# Redesigning a nanobody against an Mrr domain protein

The target was a type IV restriction endonuclease Mrr domain-containing protein from unclassified Acidobacteriota, possibly a single domain of it, and the binder was a 118-residue nanobody. All structures and effects described here were computed, with predictions judged at the binding interface, and none was measured.

Target sequence: MLTAAVIGTYGEVHATAWLRANGWRCYRNTQLPGATDIEAAAGTRSLLVQVKTAIWPNFPASLSGEEKRSIVARANRNQKEAWLAQLQINREGALVGSITWTKLN

Starting nanobody: QVQLVESGGGLVRPGGSLRLSCAASGSISRFDDLGWYRQAPGKQRELVARIVGGIVIVYADSVKGRFTISRDNAKNAVYLQMNSLKPEDTAVYYCNAEENTPDFIDYWGQGTQVTVSS

This is the structural model for those sequences.
Amino acid sequence: MLTAAVIGTYGEVHATAWLRANGWRCYRNTQLPGATDIEAAAGTRSLLVQVKTAIWPNFPASLSGEEKRSIVARANRNQKEAWLAQLQINREGALVGSITWTKLN
Amino acid sequence: QVQLVESGGGLVRPGGSLRLSCAASGSISRFDDLGWYRQAPGKQRELVARIVGGIVIVYADSVKGRFTISRDNAKNAVYLQMNSLKPEDTAVYYCNAEENTPDFIDYWGQGTQVTVSS
């Protein structure tokens, strides 16, 4: 059985894999709980990424107003893009469908 | 510092198999992100297979079902089993390992040539 923490880790890893396959260098923030899940860079672009994951057929949550304001404020202050990645996994941790990317700023 | 050295490349006929090895001079157990890329003449380097976060494996669409990535921490090695090889798989294959740090430090091998030809 997958715990909420394990589900979250799978989601972050899948988003990282997508970013790296698309040319992004990535840092998964495992040291500061509640901070941005992934930081990424390619060329002159830098991203702060928050990830929301669910086990299919459940849908991943959206960001709360407070969460969105926090990541957007941090992104704007540092001249970065803020993004939400939403995805589903099966019970084996495999990606179901594709990742939905939403720019927040 | 970690040094990565690829081996196992060579000339093979279409339909054949090769197993690439990537040996590391330091412990690879601290890397949870490592894999294989390739570059054919006149093309950009592309992802072939990657273990991400120690638990997710990604393959390029062109190699799914034919190639298998694996790692052996005890031997400090990453492997790429390549089956059903095609001429379009001809390339230099590179091993890469990435530290999970904010400054995006990674390590590349020097590459091993794979040639698939009649």

Residues are numbered sequentially along each chain, with no antibody numbering scheme. The starting design lay across a target helix and the strands beside it. From CDR2, V52, I55 and V56 covered the helix around the target's Y10, V13, H14 and A17, while framework L47 met the target's A21. Further along the helix, the target's R20 formed salt bridges with the binder's D33 and E98 and sat close to the binder's R50.

On the strand side, D32 of CDR1 paired with the target's R28. CDR3 residues N100, P102 and F104 followed the target strand from R28 back to R25, with F104 also reaching the target's A40 and A41. Each mutant below was made from, and compared with, the best design up to that point, called the parent sequence.

1. I55S+E98W+T101Y was predicted to impair binding. In the parent sequence, I55 rested against the target's Y10 and V13, E98 paired with its R20, and T101 in CDR3 grazed its Y27. The mutant could not be placed reliably on the target. Losing a hydrophobic contact or a charge pair could each be costly, but with the changes made together, none can be singled out.

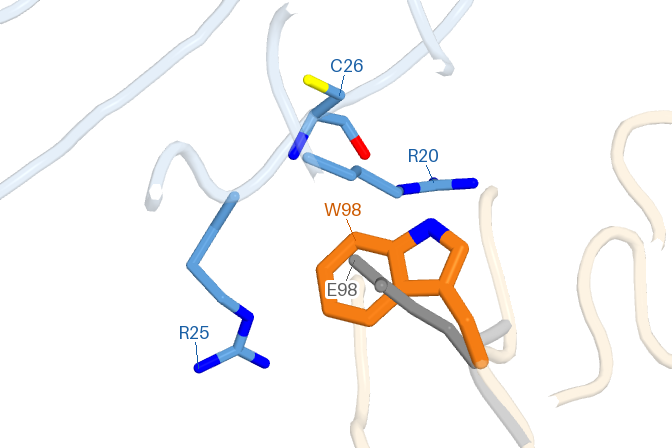
E98W near the target's R20, R25 and C26, with the mutant laid onto the earlier pose, the old side chain in gray, the new one in orange and target residues in blue. Here and below, any dashes link polar atoms that lie close in one sampled model; the text goes by what most predictions agree on, which may be fewer bonds.

2. With F104S, the modelled interaction got weaker. The CDR3 phenylalanine had covered the target's R25, C26, Y27, A40 and A41, and its backbone had hydrogen-bonded to R25. With serine, no dependable pose emerged. A small polar side chain probably cannot replace a ring that spans two strands.

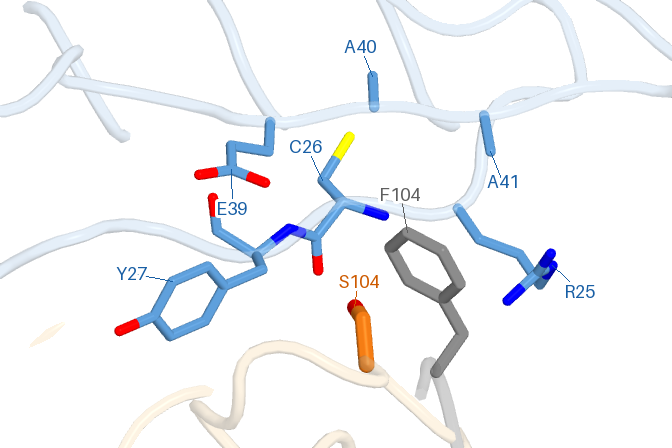
F104S beside the target's R25, C26, Y27, E39, A40 and A41.

3. N100E was also predicted to impair binding. N100 had lain against the target's Y27 and R28, hydrogen-bonding to the backbone of R28, whereas the mutant's placement was uncertain. Glutamate might look attractive beside an arginine, but it is longer than asparagine and cannot donate a hydrogen bond, so it may suit the strand backbone poorly.

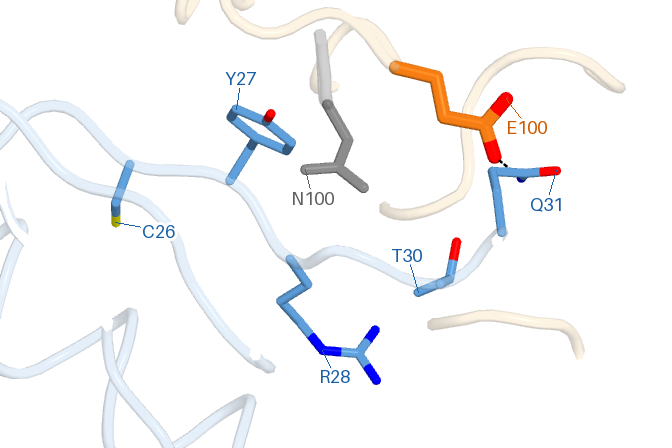
N100E with the target's C26, Y27, R28, T30 and Q31.

4. V52N made the modelled interaction much stronger. This CDR2 valine had touched the target's V13, T16 and A17. Asparagine kept the A17 contact and added a hydrogen bond to the target's R20, which suggests that a neutral polar group suited this border between hydrophobic and charged surface. Elsewhere, the binder's R50 settled against R20, and D32 lost its salt bridge to the target's R28. V52N entered the parent sequence.

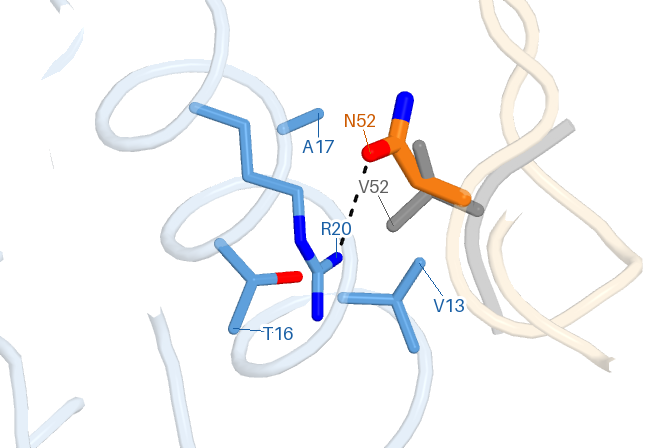
V52N among the target's V13, T16, A17 and R20.

5. T101G was predicted to impair binding severely. Threonine had only brushed the target's Y27, yet the glycine mutant had no well-defined position on the target. So light a contact does not explain the result. Glycine may have loosened CDR3 between N100 and P102, both of which lay on the target.

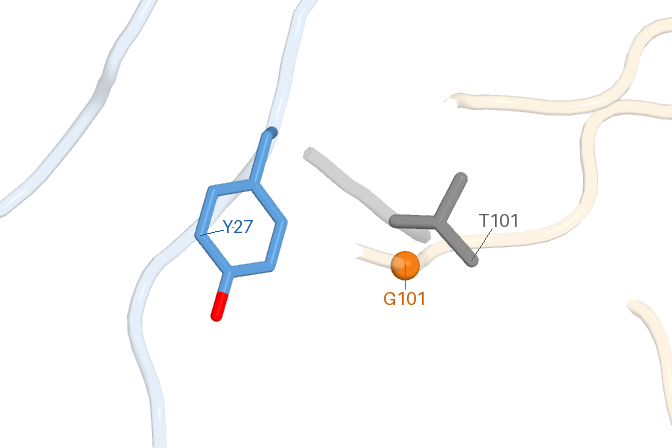
T101G near the target's Y27, with the mutant laid onto the earlier pose.

6. R50S+V58L+E98D was predicted to improve binding. In CDR2, R50 had pressed a positive charge against the target's R20, while S50 made no lasting contact. V58 had hardly reached the target's A17, while L58 lay against its Y10, V13 and H14. D98 kept the salt bridge to R20 but lacked the hydrogen bond from E98 to the target's C26 backbone.

The pose shifted too. The binder's D33 gained a salt bridge to the target's R28, and framework Y37 and L47 met its A21 and A17, respectively. N52 lost its contacts with A17 and R20, and I55 left Y10. Less charge repulsion and fuller coverage of the helix are plausible reasons for the gain, though this mutant cannot separate them. All three changes were carried forward.

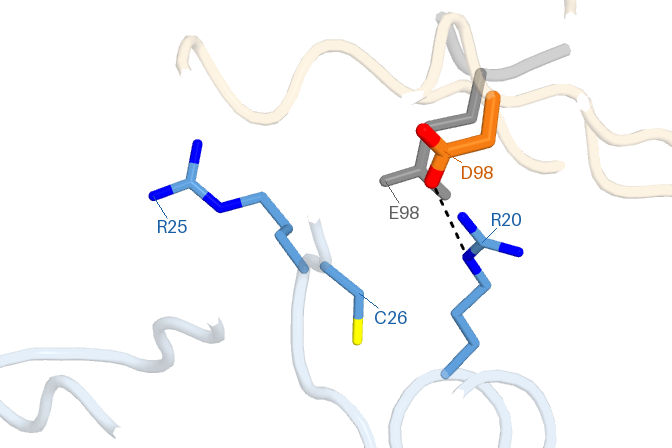
E98D with the target's R20, R25 and C26.

7. The modelled interaction got weaker with N52D. In the shifted pose, N52 touched the target's V13, and aspartate kept that contact while adding a salt bridge to its R20. The contacts alone therefore do not explain the loss. R20 already had the binder's D33 and D98 as partners, so another acid beside hydrophobic V13 may have cost more in desolvation than it returned.

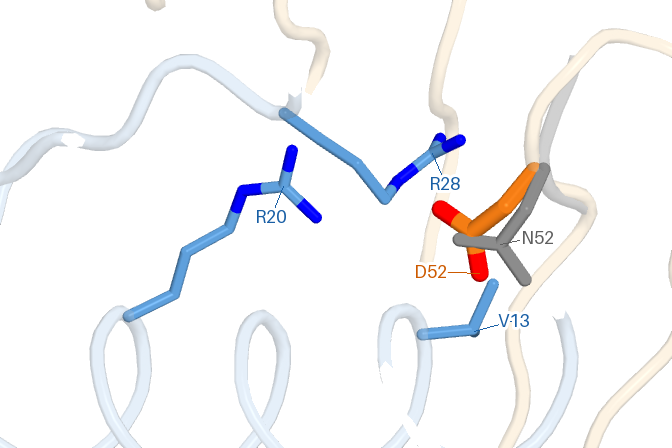
N52D beside the target's V13, R20 and R28.

8. Restoring glutamate with D98E was predicted to impair binding greatly. Both acids lay against the target's R20 and formed a salt bridge with it. Elsewhere, the binder's V56 gained contact with V13, and L47 lost A17. These small differences hardly account for the drop, but in this pose the shorter aspartate presumably placed its charge with less strain.

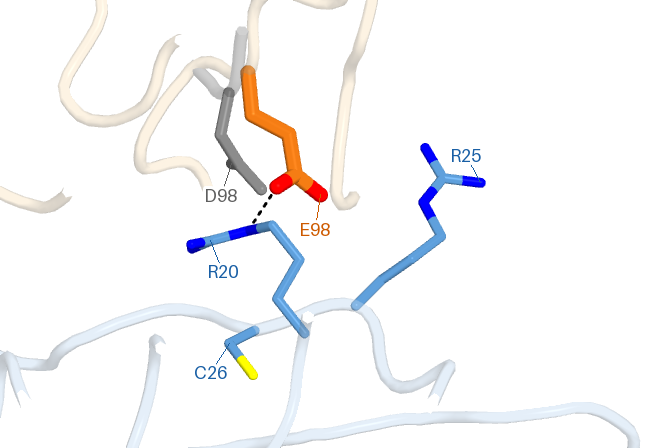
D98E near the target's R20, R25 and C26.

9. D106Y left the modelled interaction much weaker. This CDR3 aspartate had only skimmed the target's R25, whereas tyrosine lay against it, and the binder's N100 gained contact with the target's Y27. The added contacts give no reason for the decline. One possibility is that a negative charge near R25 was useful even without a salt bridge.

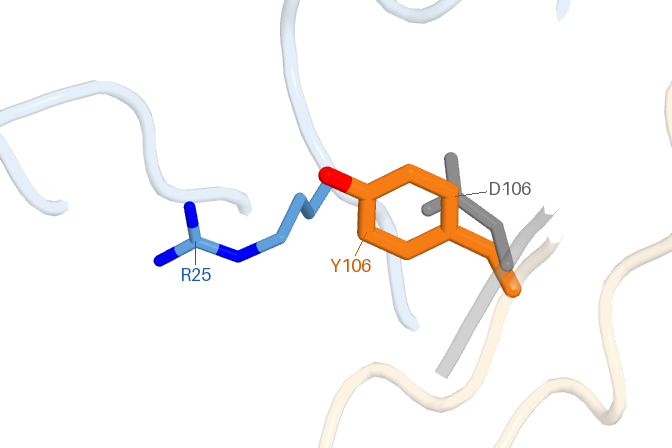
D106Y beside the target's R25.

10. P102M left predicted binding about the same. Proline had rested on the target's Y27, and methionine did so too while extending to its E39. This CDR3 position seemed to tolerate a longer nonpolar side chain without profiting from the extra reach. The parent sequence kept proline.

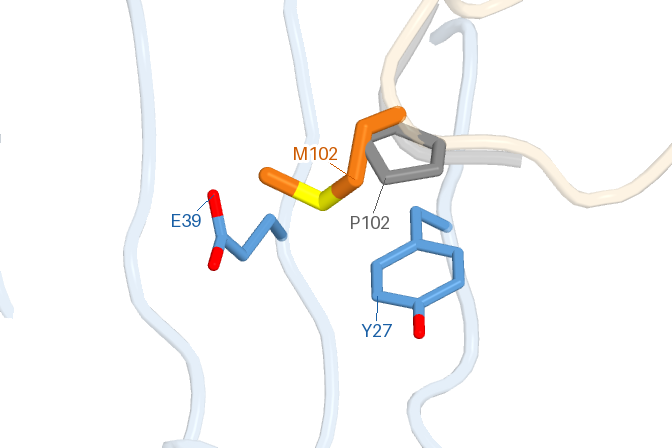
P102M with the target's Y27 and E39.

11. F104W was predicted to impair binding sharply. Phenylalanine had covered the target's R25, C26, Y27, E39, A40 and A41, but tryptophan lost C26 and A40. The larger ring probably could not settle as closely against the strands. Taken with the serine mutant, this suggests that the site needed a particular size and shape.

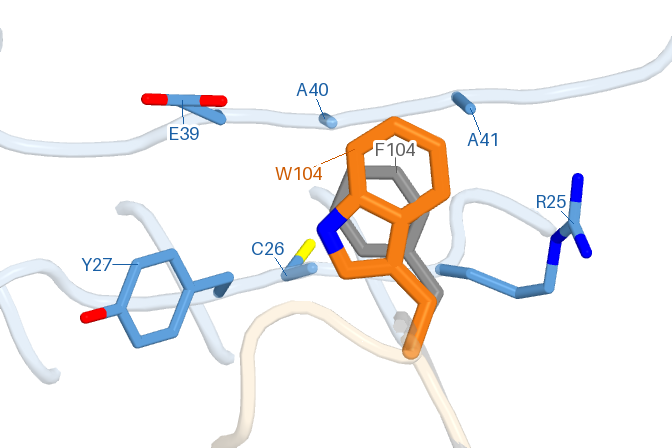
F104W against the target's R25, C26, Y27, E39, A40 and A41.

12. With N100T, the modelled interaction became far weaker. Asparagine's contact with the target's R28, including the backbone hydrogen bond, gave way to a hydrogen bond with its Q31. The binder's D33 and Y37 also stopped packing against R20 and A21, respectively, while V56 picked up the target's T9. As with glutamate, the inference is that asparagine's amide fitted the strand in a way its replacement could not.

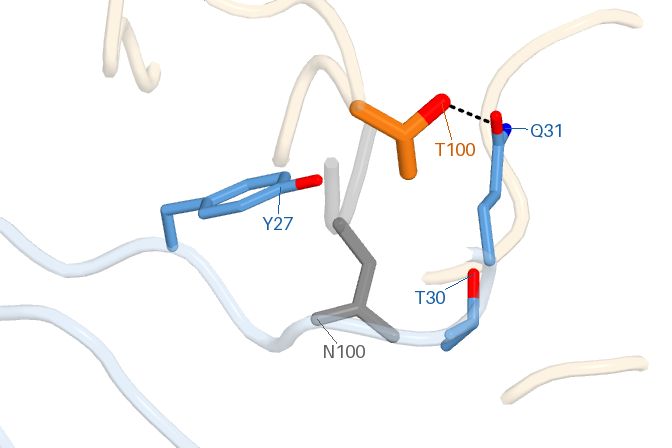
N100T near the target's Y27, T30 and Q31, with the old binder laid onto the new pose.

13. Y59E made no real difference to predicted binding. Neither side chain at this CDR2 position held a consistent contact with the target. The pose moved, with the binder's L47 trading A17 for A21, N52 trading V13 for A17, I55 regaining Y10 and Y37 leaving A21. These exchanges along the target helix apparently balanced out, and the change was not kept.

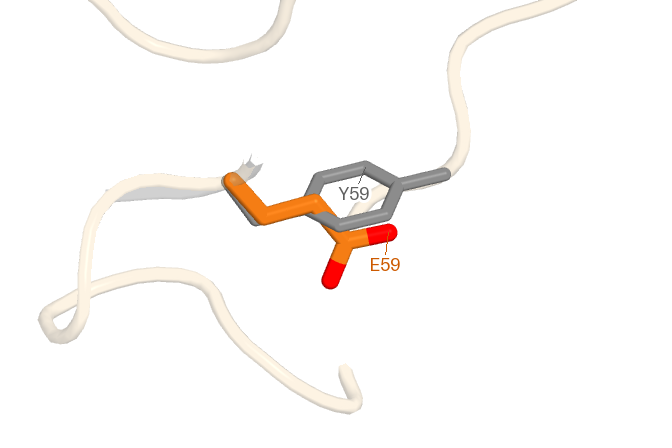
Y59E, with the old binder laid onto the new pose and no target residue close enough to be drawn.

14. N52I+T101S+F104G was predicted to impair binding substantially. Isoleucine touched the target's V13 as asparagine had, and serine, like threonine, only skirted the strand at Y27. Glycine at 104 gave up the ring's broad coverage and merely grazed the target's R25. That loss is the likeliest cause given the other mutants at 104, although it was not isolated here.

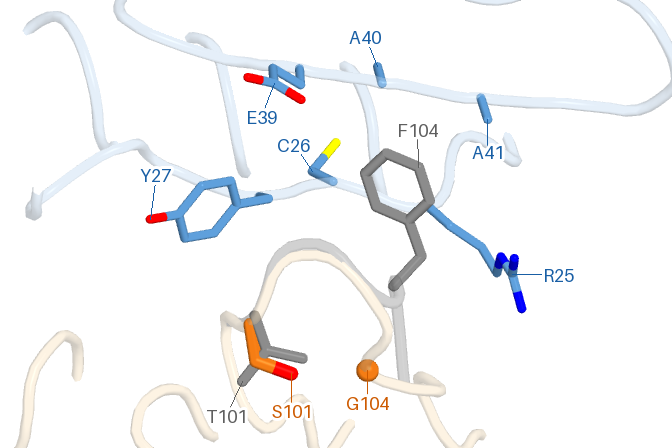
F104G and T101S with the target's R25, C26, Y27, E39, A40 and A41.

15. L58I made the modelled interaction stronger. Isoleucine touched the same target residues as leucine, namely Y10, V13 and H14, and the binder's N100 gained a hydrogen bond to the target's R20. The two side chains are the same size but branch differently, so a closer fit to the helix is a reasonable guess. L58I joined the parent sequence.

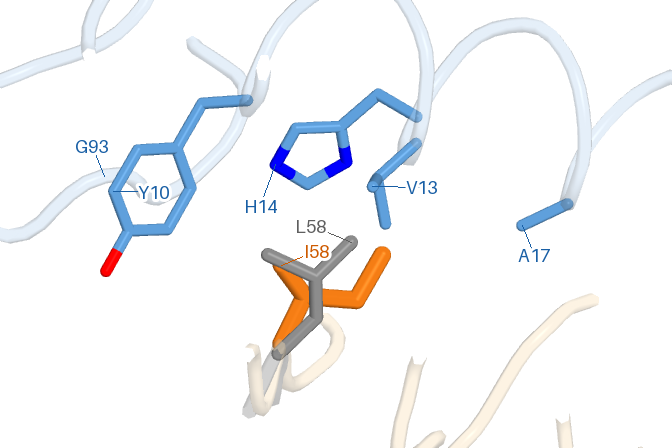
L58I among the target's Y10, V13, H14, A17 and G93.

16. D32I+N52T+F104G was predicted to impair binding. D32, which was again paired with the target's R28 in the parent sequence, became an isoleucine that scarcely reached it. T52 kept V13 and added R28, while G104 retained only a faint touch on R25. N100 gained Y27 but lost its hydrogen bond to R20, and the framework lost its links from R45 to the target's A21 backbone and from K64 to its E92. The damage cannot be assigned to any one change.

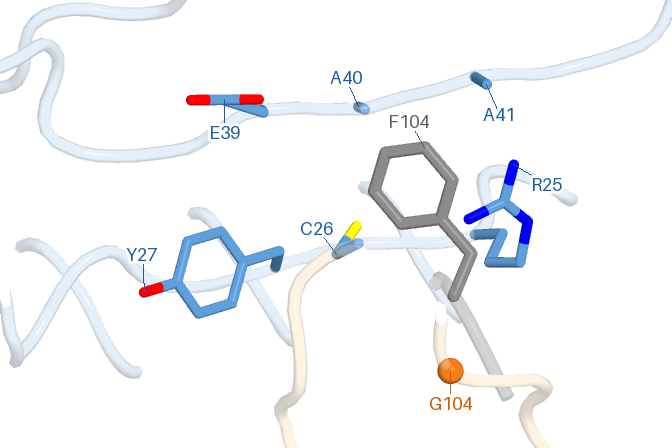
F104G beside the target's R25, C26, Y27, E39, A40 and A41.

The best design overall was mutant 15, which differed from the start by R50S+V52N+V58I+E98D. Its modelled interaction was much stronger than that of the starting design, and its interface was predicted with confidence.

Final nanobody: QVQLVESGGGLVRPGGSLRLSCAASGSISRFDDLGWYRQAPGKQRELVASINGGIVIIYADSVKGRFTISRDNAKNAVYLQMNSLKPEDTAVYYCNADENTPDFIDYWGQGTQVTVSS

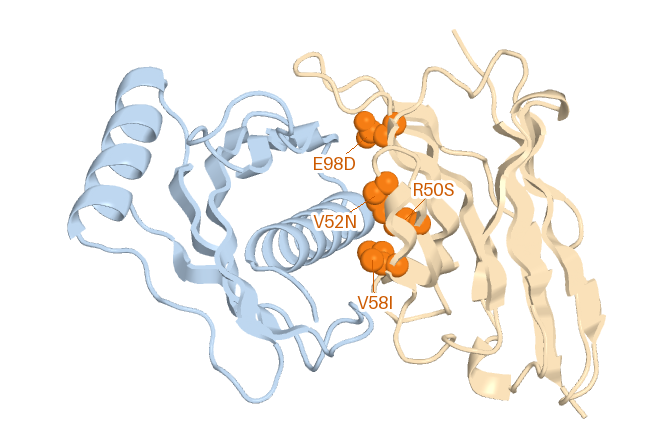
The whole final complex, with the target in pale blue, the binder in pale orange and the side chains that differ from the start as orange spheres.

For this target, the predictions favored acidic partners for its arginines: the binder's D33 and a short aspartate at 98 for R20, and D32 and D33 for R28. The target's Y10, V13 and H14 suited nonpolar cover, with isoleucine preferred to leucine at 58 and V56 alongside, while neutral asparagine did best at 52. Along the strands, the models favored asparagine at 100 for the R28 backbone and phenylalanine at 104 for the patch around C26, Y27 and A40. Framework residues Y37, Q44, R45, L47 and K64 completed the interface around the target's A17, A21, N22 and E92.

The predictions argued against an extra acid at 52, a longer one at 98 in the final pose, and a smaller or larger side chain at 104. Glycine at 101 and tyrosine at 106 were also disfavored, even though the original residues there hardly touched the target. A positive charge at 50, next to the target's R20, is probably best avoided too, although its removal was tested only alongside other changes.